Scientist: The target is ribosomal RNA large subunit methyltransferase H: MQIDIIAPGRVKERYLRDAIDEYSKRLSRYCKLNIIEVADEKTPDHASEGVDRQIKAREGERIAKHLKDGAFVIALAINGKQLSSEELAAKINDLGLRGTSHIQLVIGGSIGLDDAILRRADFLLSFSKMTFPHQLMRVILLEQIYRAYKINAGEPYHK

The starting minibinder is: GAKEMDKAMTALFIKIMRILIEVEFDDPDDVIKKYGLTKEELQAIHDKLFKKGIEDVLIAIIQKLTKKFPTAEEIKKVTDADVIEAAKEVAAEN

This is the structural model for those sequences.
């Protein structure tokens, strides 16, 4: 199974980068993980709805360049379906059993994902009703994928 | 533009995530010394992280801290010690 995480912007905090590297290392025995960072847009403090739509569209175009026709695309969206860790594990396992070899998970920038990306996605996923800072979403997503693989392997999630 | 509450909440999320990552990945003896924990308290936090995952523990800590510090100005004053106390409270819950 190949898993791509596609996200706009760089993670600036060193401890967040270190956590991403550690989860990536732990995941390497279960899947081929690629983290694809695309350029983000600066969001003005008092951006209008029109400016927000333009920002989403430009970030969306950069994300779309990395989407593959043969991949199962999961977009993280607040209005997506909330899955427990067990349900996410079952979904990843079921996709593999049905012949999916490539999953692409897409995270939005600070103002969310363009509608075109949401429409392209095969599944919309939500972790929580709470809106997390977008740079934390990479760490949260990696932790959830790691838990899913541990569950599917019948291994305890441990320190 | 960015609201004062949004900036305060973002900084709080980042502070909590940093502490949870340290608790999860750093040497236990270093964590104990840094945060003034007992071995039993650290084990309780580890058990909760194992049971619920980092996202759910982070949300629970946020809920406790925003109840205690309800305004943006108060949230900006949340310390690492405040986060650790909330984490211990979350870990003690069934």
């Amino acid at each position: 199974m190949q898993i791509d995480i596609i996200a706009p912007g760089r993670v600036k905090e060193r401890y967040l980068r270190d956590a991403i590297d550690e989860y990536s290392k732990r995941l390497s025995r279960y899947c081929k993980l690629n983290i694809i960072e695309v350029a983000d847009e600066k969001t003005p403090d008092h951006a209008s709805e029109g400016v927000d739509r333009q920002i989403k569209a430009r970030e969306g175009e950069r994300i779309a360049k990395h989407l593959k026709d043969g991949a199962f695309v999961i977009a993280l969206a607040i209005n997506g379906k909330q899955l427990s860790s067990e349900e996410l594990a079952a979904k990843i396992n079921d996709l593999g059993l049905r012949g999916t070899s490539h999953i692409q998970l897409v995270i939005g920038g600070s103002i969310g994902l363009d509608d075109a990306i949401l429409r392209r996605a095969d599944f919309l996923l939500s972790f929580s009703k709470m809106t997390f800072p977008h740079q934390l979403m990479r760490v949260i997503l990696l932790e959830q994928i790691y838990r899913a693989y541990k569950i599917n392997a019948g291994e305890p999630y441990h320190k | 533009g960015a609201k004062e509450m949004d900036k305060a909440m973002t900084a709080l999320f980042i502070k909590i995530m940093r502490i949870l990552i340290e608790v999860e990945f750093d040497d236990p003896d270093d964590v104990i010394k840094k945060y003034g924990l007992t071995k039993e308290e650290l084990q309780a936090i580890h058990d909760k992280l194992f049971k619920k995952g980092i996202e759910d523990v982070l949300i629970a800590i946020i809920q406790k801290l925003t109840k205690k510090f309800p305004t943006a100005e108060e949230i900006k004053k949340v310390t690492d010690a405040d986060v650790i106390e909330a984490a211990k409270e979350v870990a003690a819950e069934n």

Colleague: None of these binders has been made or assayed, so every structure and outcome is a computed prediction.

Scientist: What happens in the first round, with the binder mutations F13→D and E55→D?

Colleague: Predicted affinity falls sharply, so the starting design remains the incumbent. Its F13, in helix 1, rests against target M130, F132, P133 and L136, while its E55, in helix 4, lies against target F127, F132 and I140. With both aspartates, the binder cannot be placed reliably. Short, charged side chains probably suit these greasy surfaces poorly, though either mutation could be responsible.

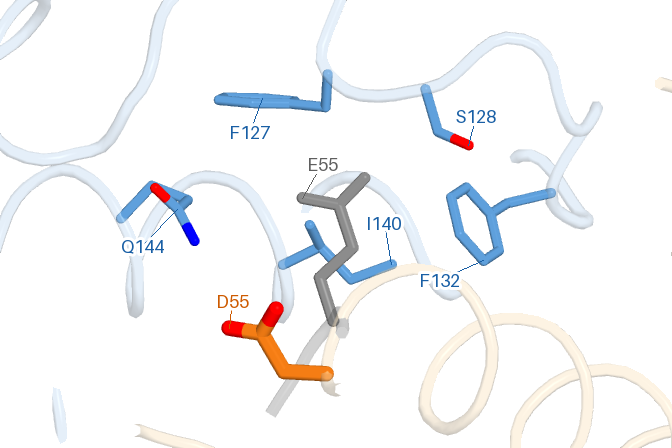
E55→D is overlaid on the earlier pose near target F127, F132 and I140, with the old side chain gray, the new one orange and target residues blue. These views use one predicted model apiece and draw its polar contacts as dashes; the text counts only contacts that most of the models share.

Scientist: And if E55→D is paired with I21→R?

Colleague: That ranks far worse too. Binder I21, in helix 1, normally sits against target Y15 and A19, and the variant has no dependable binding geometry. Arginine may be too long and charged for that spot, but its effect cannot be separated from that of E55→D.

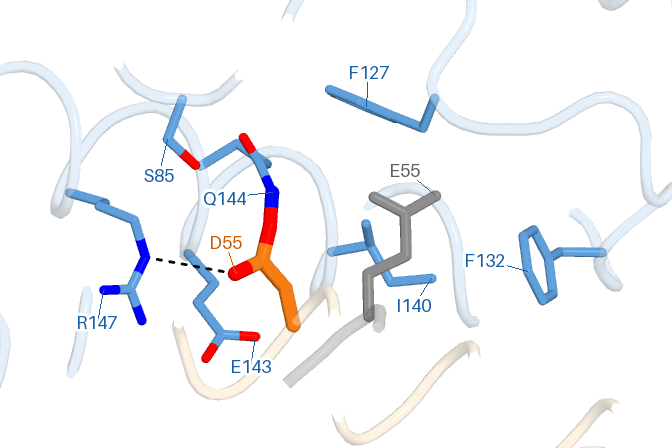
E55→D is shown with target F127, F132, I140 and E143.

Scientist: What does M17→Y do alone?

Colleague: It is expected to reduce affinity greatly. Binder M17 reaches from helix 1 to target L136 and I140, whereas the tyrosine variant's placement is uncertain. A flexible methionine can likely mold itself to those aliphatic side chains in a way that a broad, rigid ring cannot.

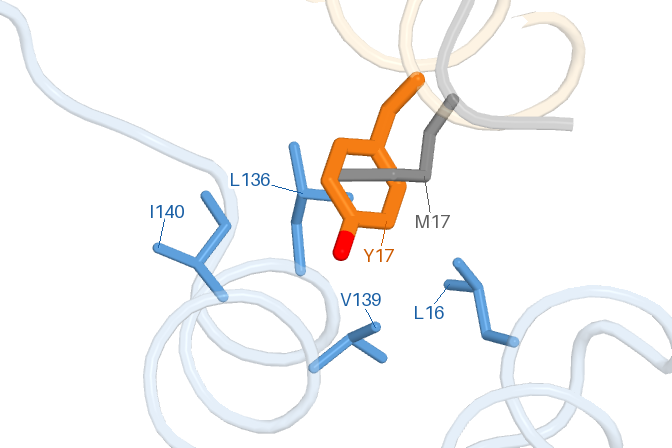
M17→Y appears beside target L16, L136, V139 and I140.

Scientist: How about E24→F with F50→D?

Colleague: This is expected to be a much weaker binder. In the incumbent, E24 only grazes target Y157 and H158. Binder F50, in helix 3, leans on target P156 and Y157 and makes a backbone hydrogen bond to target R147. No trustworthy arrangement emerges for the variant. A charge in place of that ring could be costly, as could the added bulk at position 24.

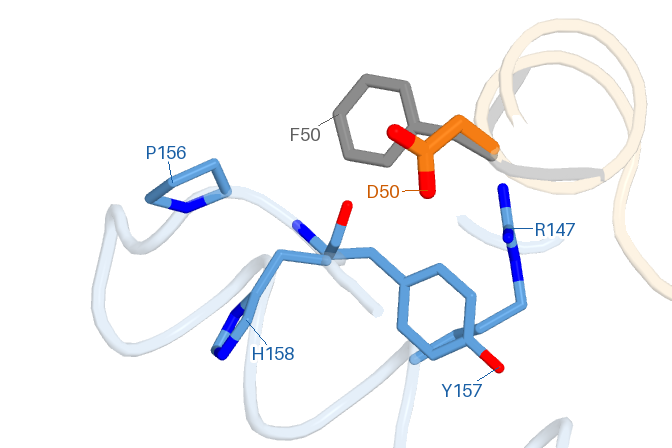
F50→D is overlaid on the earlier pose beside target R147, P156 and Y157.

Scientist: What comes of E55→L?

Colleague: Predicted affinity rises, and this becomes the incumbent. Leucine meets the same target residues as glutamate, F127, F132 and I140, presumably without the cost of stripping water from a charge. Elsewhere, binder K51 gains a backbone hydrogen bond to target R147, and binder F13 loses contact with target L136.

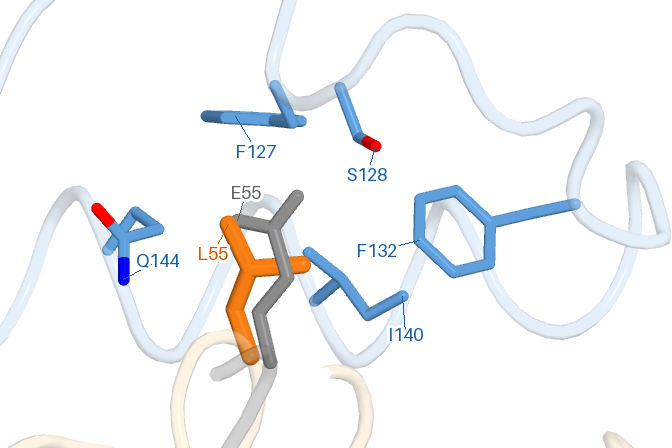
E55→L is shown among target F127, F132 and I140.

Scientist: From there, what about I21→Q and L55→S?

Colleague: The ranking is essentially unchanged, so the incumbent keeps I21 and L55. Binder Q21 trades nonpolar contact for a hydrogen bond to target Y15. Binder S55 leaves the hydrophobic patch for target E143 and Q144, hydrogen bonding to E143 through both backbone and side chain. The whole binder shifts, bringing its M9 onto target F132 and P133 as its F13 leaves M130 and F132. The new interactions may offset the lost ones.

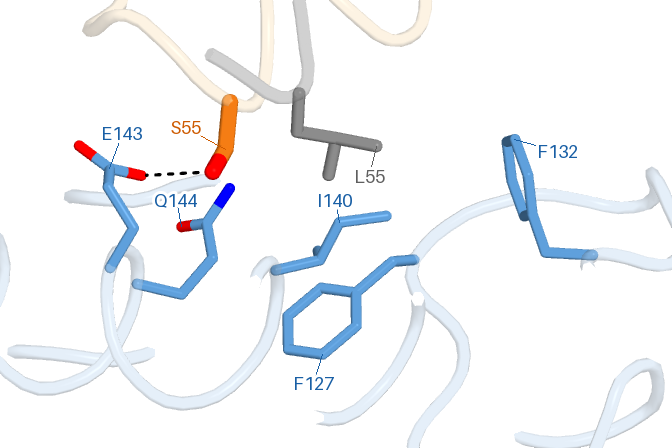
L55→S appears with target F132, I140, E143 and Q144.

Scientist: What is the effect of H46→F with K52→V?

Colleague: Predicted affinity holds about level, and neither is kept. Both sit in binder helix 3. Position 46 has no persistent contact with the target before or after, and position 52 just brushes target R147 either way. Hydrophobic side chains probably add little when they have so little to touch.

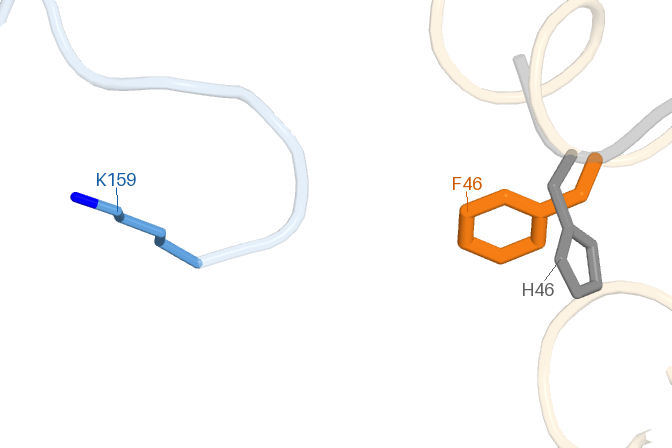
H46→F is shown with target K159.

Scientist: And F25→S?

Colleague: Predicted affinity drops steeply. The ring of binder F25, in helix 1, spreads across A19, E22, Y23 and R26 on a target helix. With serine, the model finds no convincing placement, likely because a small polar group cannot cover that surface.

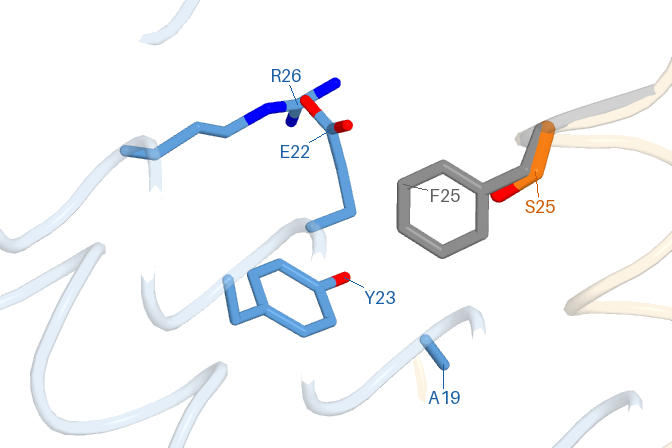
F25→S is overlaid on the earlier pose against target A19, E22, Y23 and R26.

Scientist: How does I21→E fare?

Colleague: It ranks far below the incumbent. Isoleucine provides nonpolar contact with target Y15 and A19, and the glutamate variant has no reliable pose. Similarly sized but neutral glutamine is tolerated here, at least alongside L55→S, which suggests that the charge is the problem.

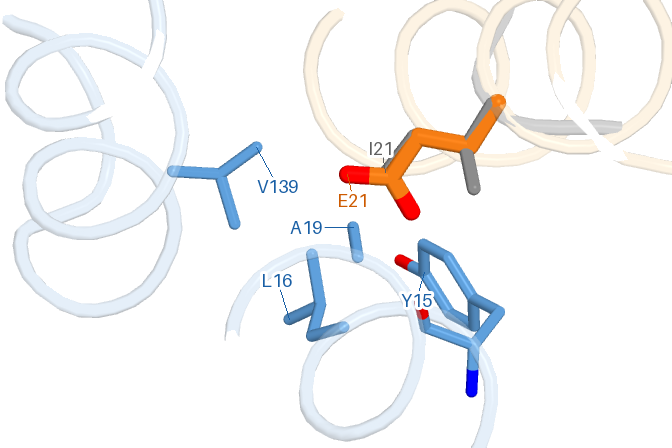
I21→E is overlaid on the earlier pose near target Y15, A19 and V139.

Scientist: What about G53→Q?

Colleague: That mutation is expected to reduce affinity substantially. G53 lies in a binder loop, lightly touching target E143 and R147. Glutamine instead skims target L83 and S84, and the binder moves. Despite some new contacts, its F13 loses target M130, its I21 loses target Y15, and its K51 loses the hydrogen bond to target R147. The loop may depend on glycine's small size or backbone freedom.

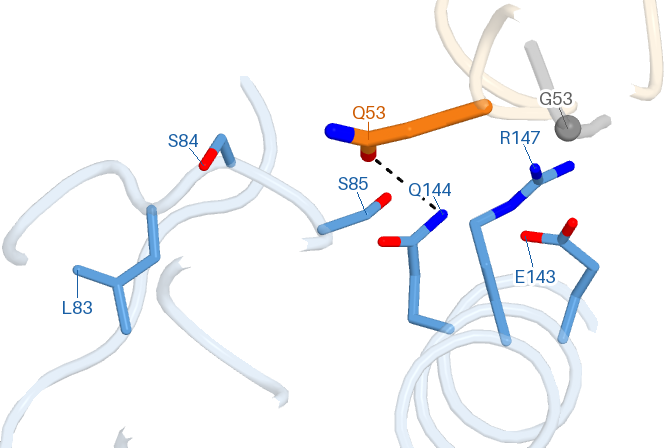
G53→Q appears with target L83, S84, E143 and R147.

Scientist: What do F13→Q and I14→Q do together?

Colleague: They are expected to enhance affinity greatly, and both join L55 in the incumbent. Binder Q13 gives up the ring's contacts with target M130 and P133, but stays against F132 and adds a hydrogen bond to the backbone of target T131. Position 14 only grazes target Y15, P133 and L136, before and after. Meanwhile, binder T10 and I59 lose target P133 and M130, respectively. Satisfying a backbone group in the target's loop is a plausible source of the gain, but neither mutation can be credited alone.

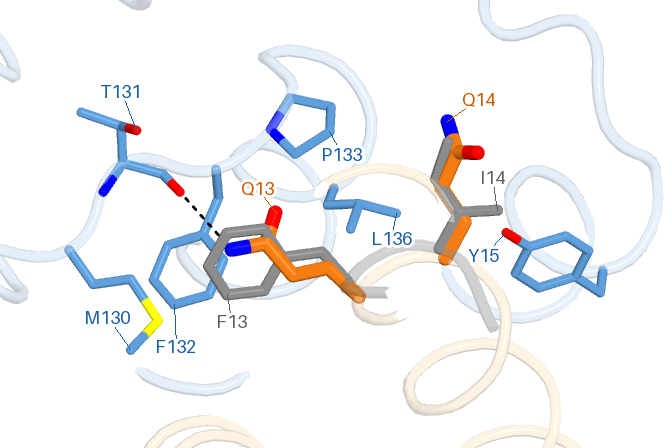
F13→Q and I14→Q are shown with target Y15, T131, F132 and P133.

Scientist: How does a round with G53→T and L55→P turn out?

Colleague: It ranks worse. Binder T53 settles against target Q144 and R147, while binder P55 retains target F132 and I140 but loses F127. Backbone hydrogen bonding to target R147 passes from binder K51 to L49 and K52. Proline's shorter reach may matter, or both mutations may constrain the backbone where the loop enters helix 4.

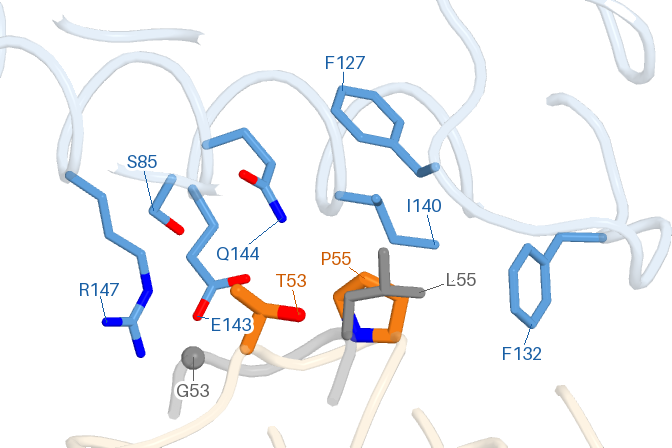
G53→T and L55→P appear beside target F127, F132, I140, Q144 and R147.

Scientist: And F50→Q with L55→M?

Colleague: Predicted affinity hardly moves, so the incumbent stands. Binder Q50 preserves the contact with target Y157 and the backbone hydrogen bond to target R147. Binder M55 covers the same patch as leucine, and binder I59 regains target M130. Position 50 apparently can do without an aromatic ring, at least in this pairing.

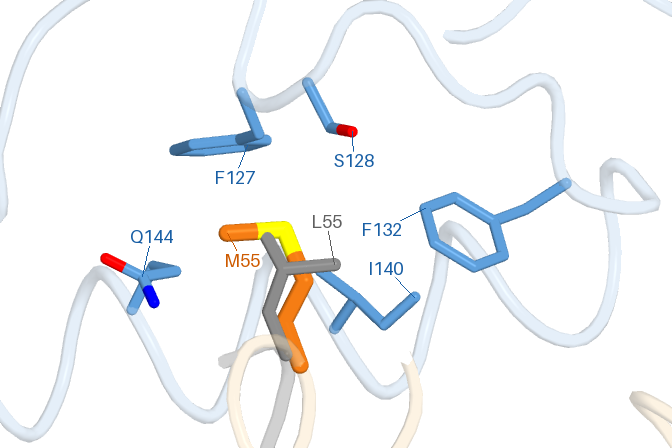
L55→M is shown among target F127, F132 and I140.

Scientist: What follows from M17→N and R18→L?

Colleague: The variant is expected to be a far weaker binder. Its N17 still touches target L136 but no longer reaches I140, while its L18 lies on target Y15 as arginine does. Contacts along helix 1 also rearrange, with binder Q14 gaining target Y15 and binder I21 losing it. The shorter, polar asparagine is a reasonable suspect, although R18→L may contribute.

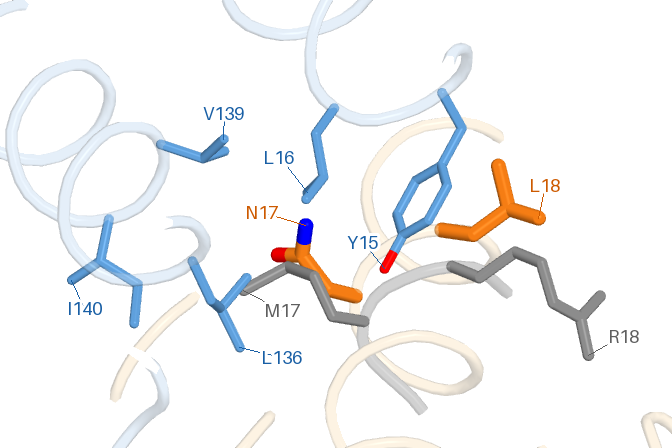
M17→N and R18→L appear with target Y15, L136 and I140.

Scientist: What about Q13→I with D47→T?

Colleague: Predicted affinity falls. Binder I13 contacts target F132 and P133, but its side chain cannot hydrogen bond to target T131. Binder M17 also slips from target I140 to V139, and binder F25 loses target R26. Position 47 makes no lasting contact in either form, so the lost hydrogen bond is a likely, though unproven, cause.

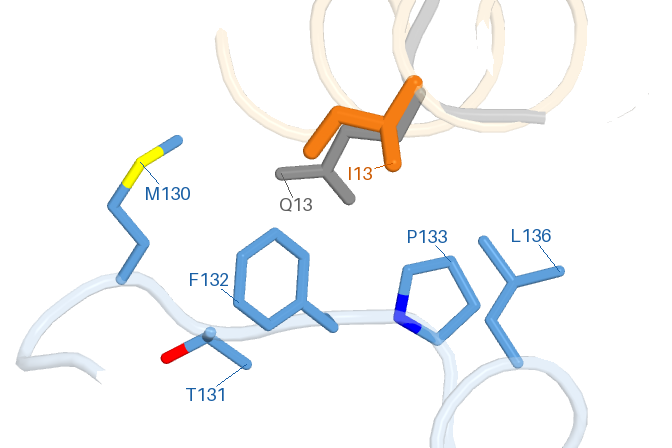
Q13→I is shown beside target T131, F132 and P133.

Scientist: And I21→L with L55→I?

Colleague: This ranks better and becomes the incumbent. Binder L21 keeps target Y15 and A19 and also reaches V139, while binder I55 holds target F127, F132 and I140 as before. Both mutations preserve hydrophobicity and alter branching, so a closer fit may explain the gain, with each one's share unknown.

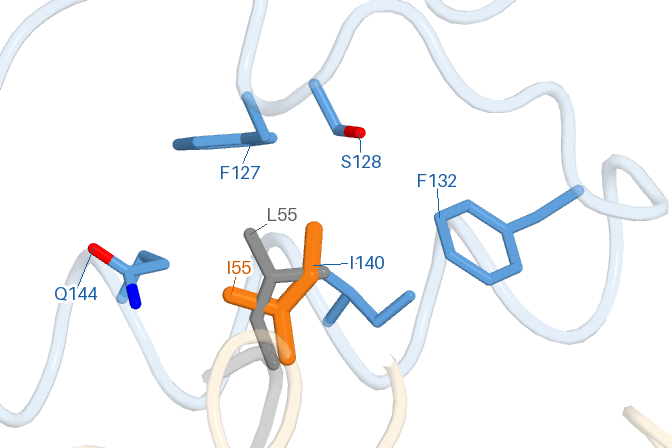
L55→I appears among target F127, F132 and I140.

Scientist: Which design is best overall?

Colleague: That incumbent, which ranks far better than the start and carries F13→Q, I14→Q, I21→L and E55→I: GAKEMDKAMTALQQKIMRILLEVEFDDPDDVIKKYGLTKEELQAIHDKLFKKGIIDVLIAIIQKLTKKFPTAEEIKKVTDADVIEAAKEVAAEN

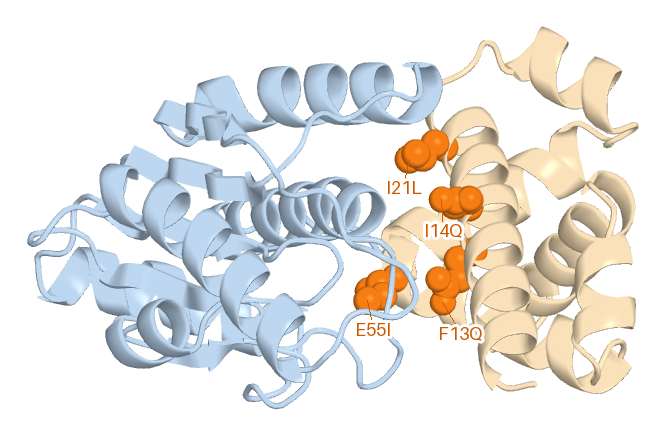
The whole final complex shows the target in pale blue and the binder in pale orange, with side chains that differ from the start as orange spheres.

Scientist: So what does this target want from a binder?

Colleague: The predictions favor well-fitted nonpolar contacts supported by hydrogen bonds. On binder helix 1, that means flexible M17 against target L136 and I140, aliphatic L21 against target Y15, A19 and V139, and aromatic F25 across the target helix around Y23. They also favor the binder's Q13 and Q14 pair, with Q13 bonding to the backbone of target T131.

On helix 4, they favor a hydrophobic side chain such as isoleucine, leucine or methionine at position 55, facing target F127, F132 and I140, while binder L58, I59 and I62 cover target M130 and F132. Between these helices, binder F50 and K51 make backbone hydrogen bonds to target R147, and position 53 is best left as glycine.

The predictions argue against charge at binder positions 21 and 55, tyrosine at 17 and serine at 25. Less certainly, because they come paired with other mutations, aspartate at 13 or 50, asparagine at 17 and proline at 55 are also disfavored. Neutral polar replacements appear most acceptable where they find a hydrogen bond partner or preserve the existing contacts.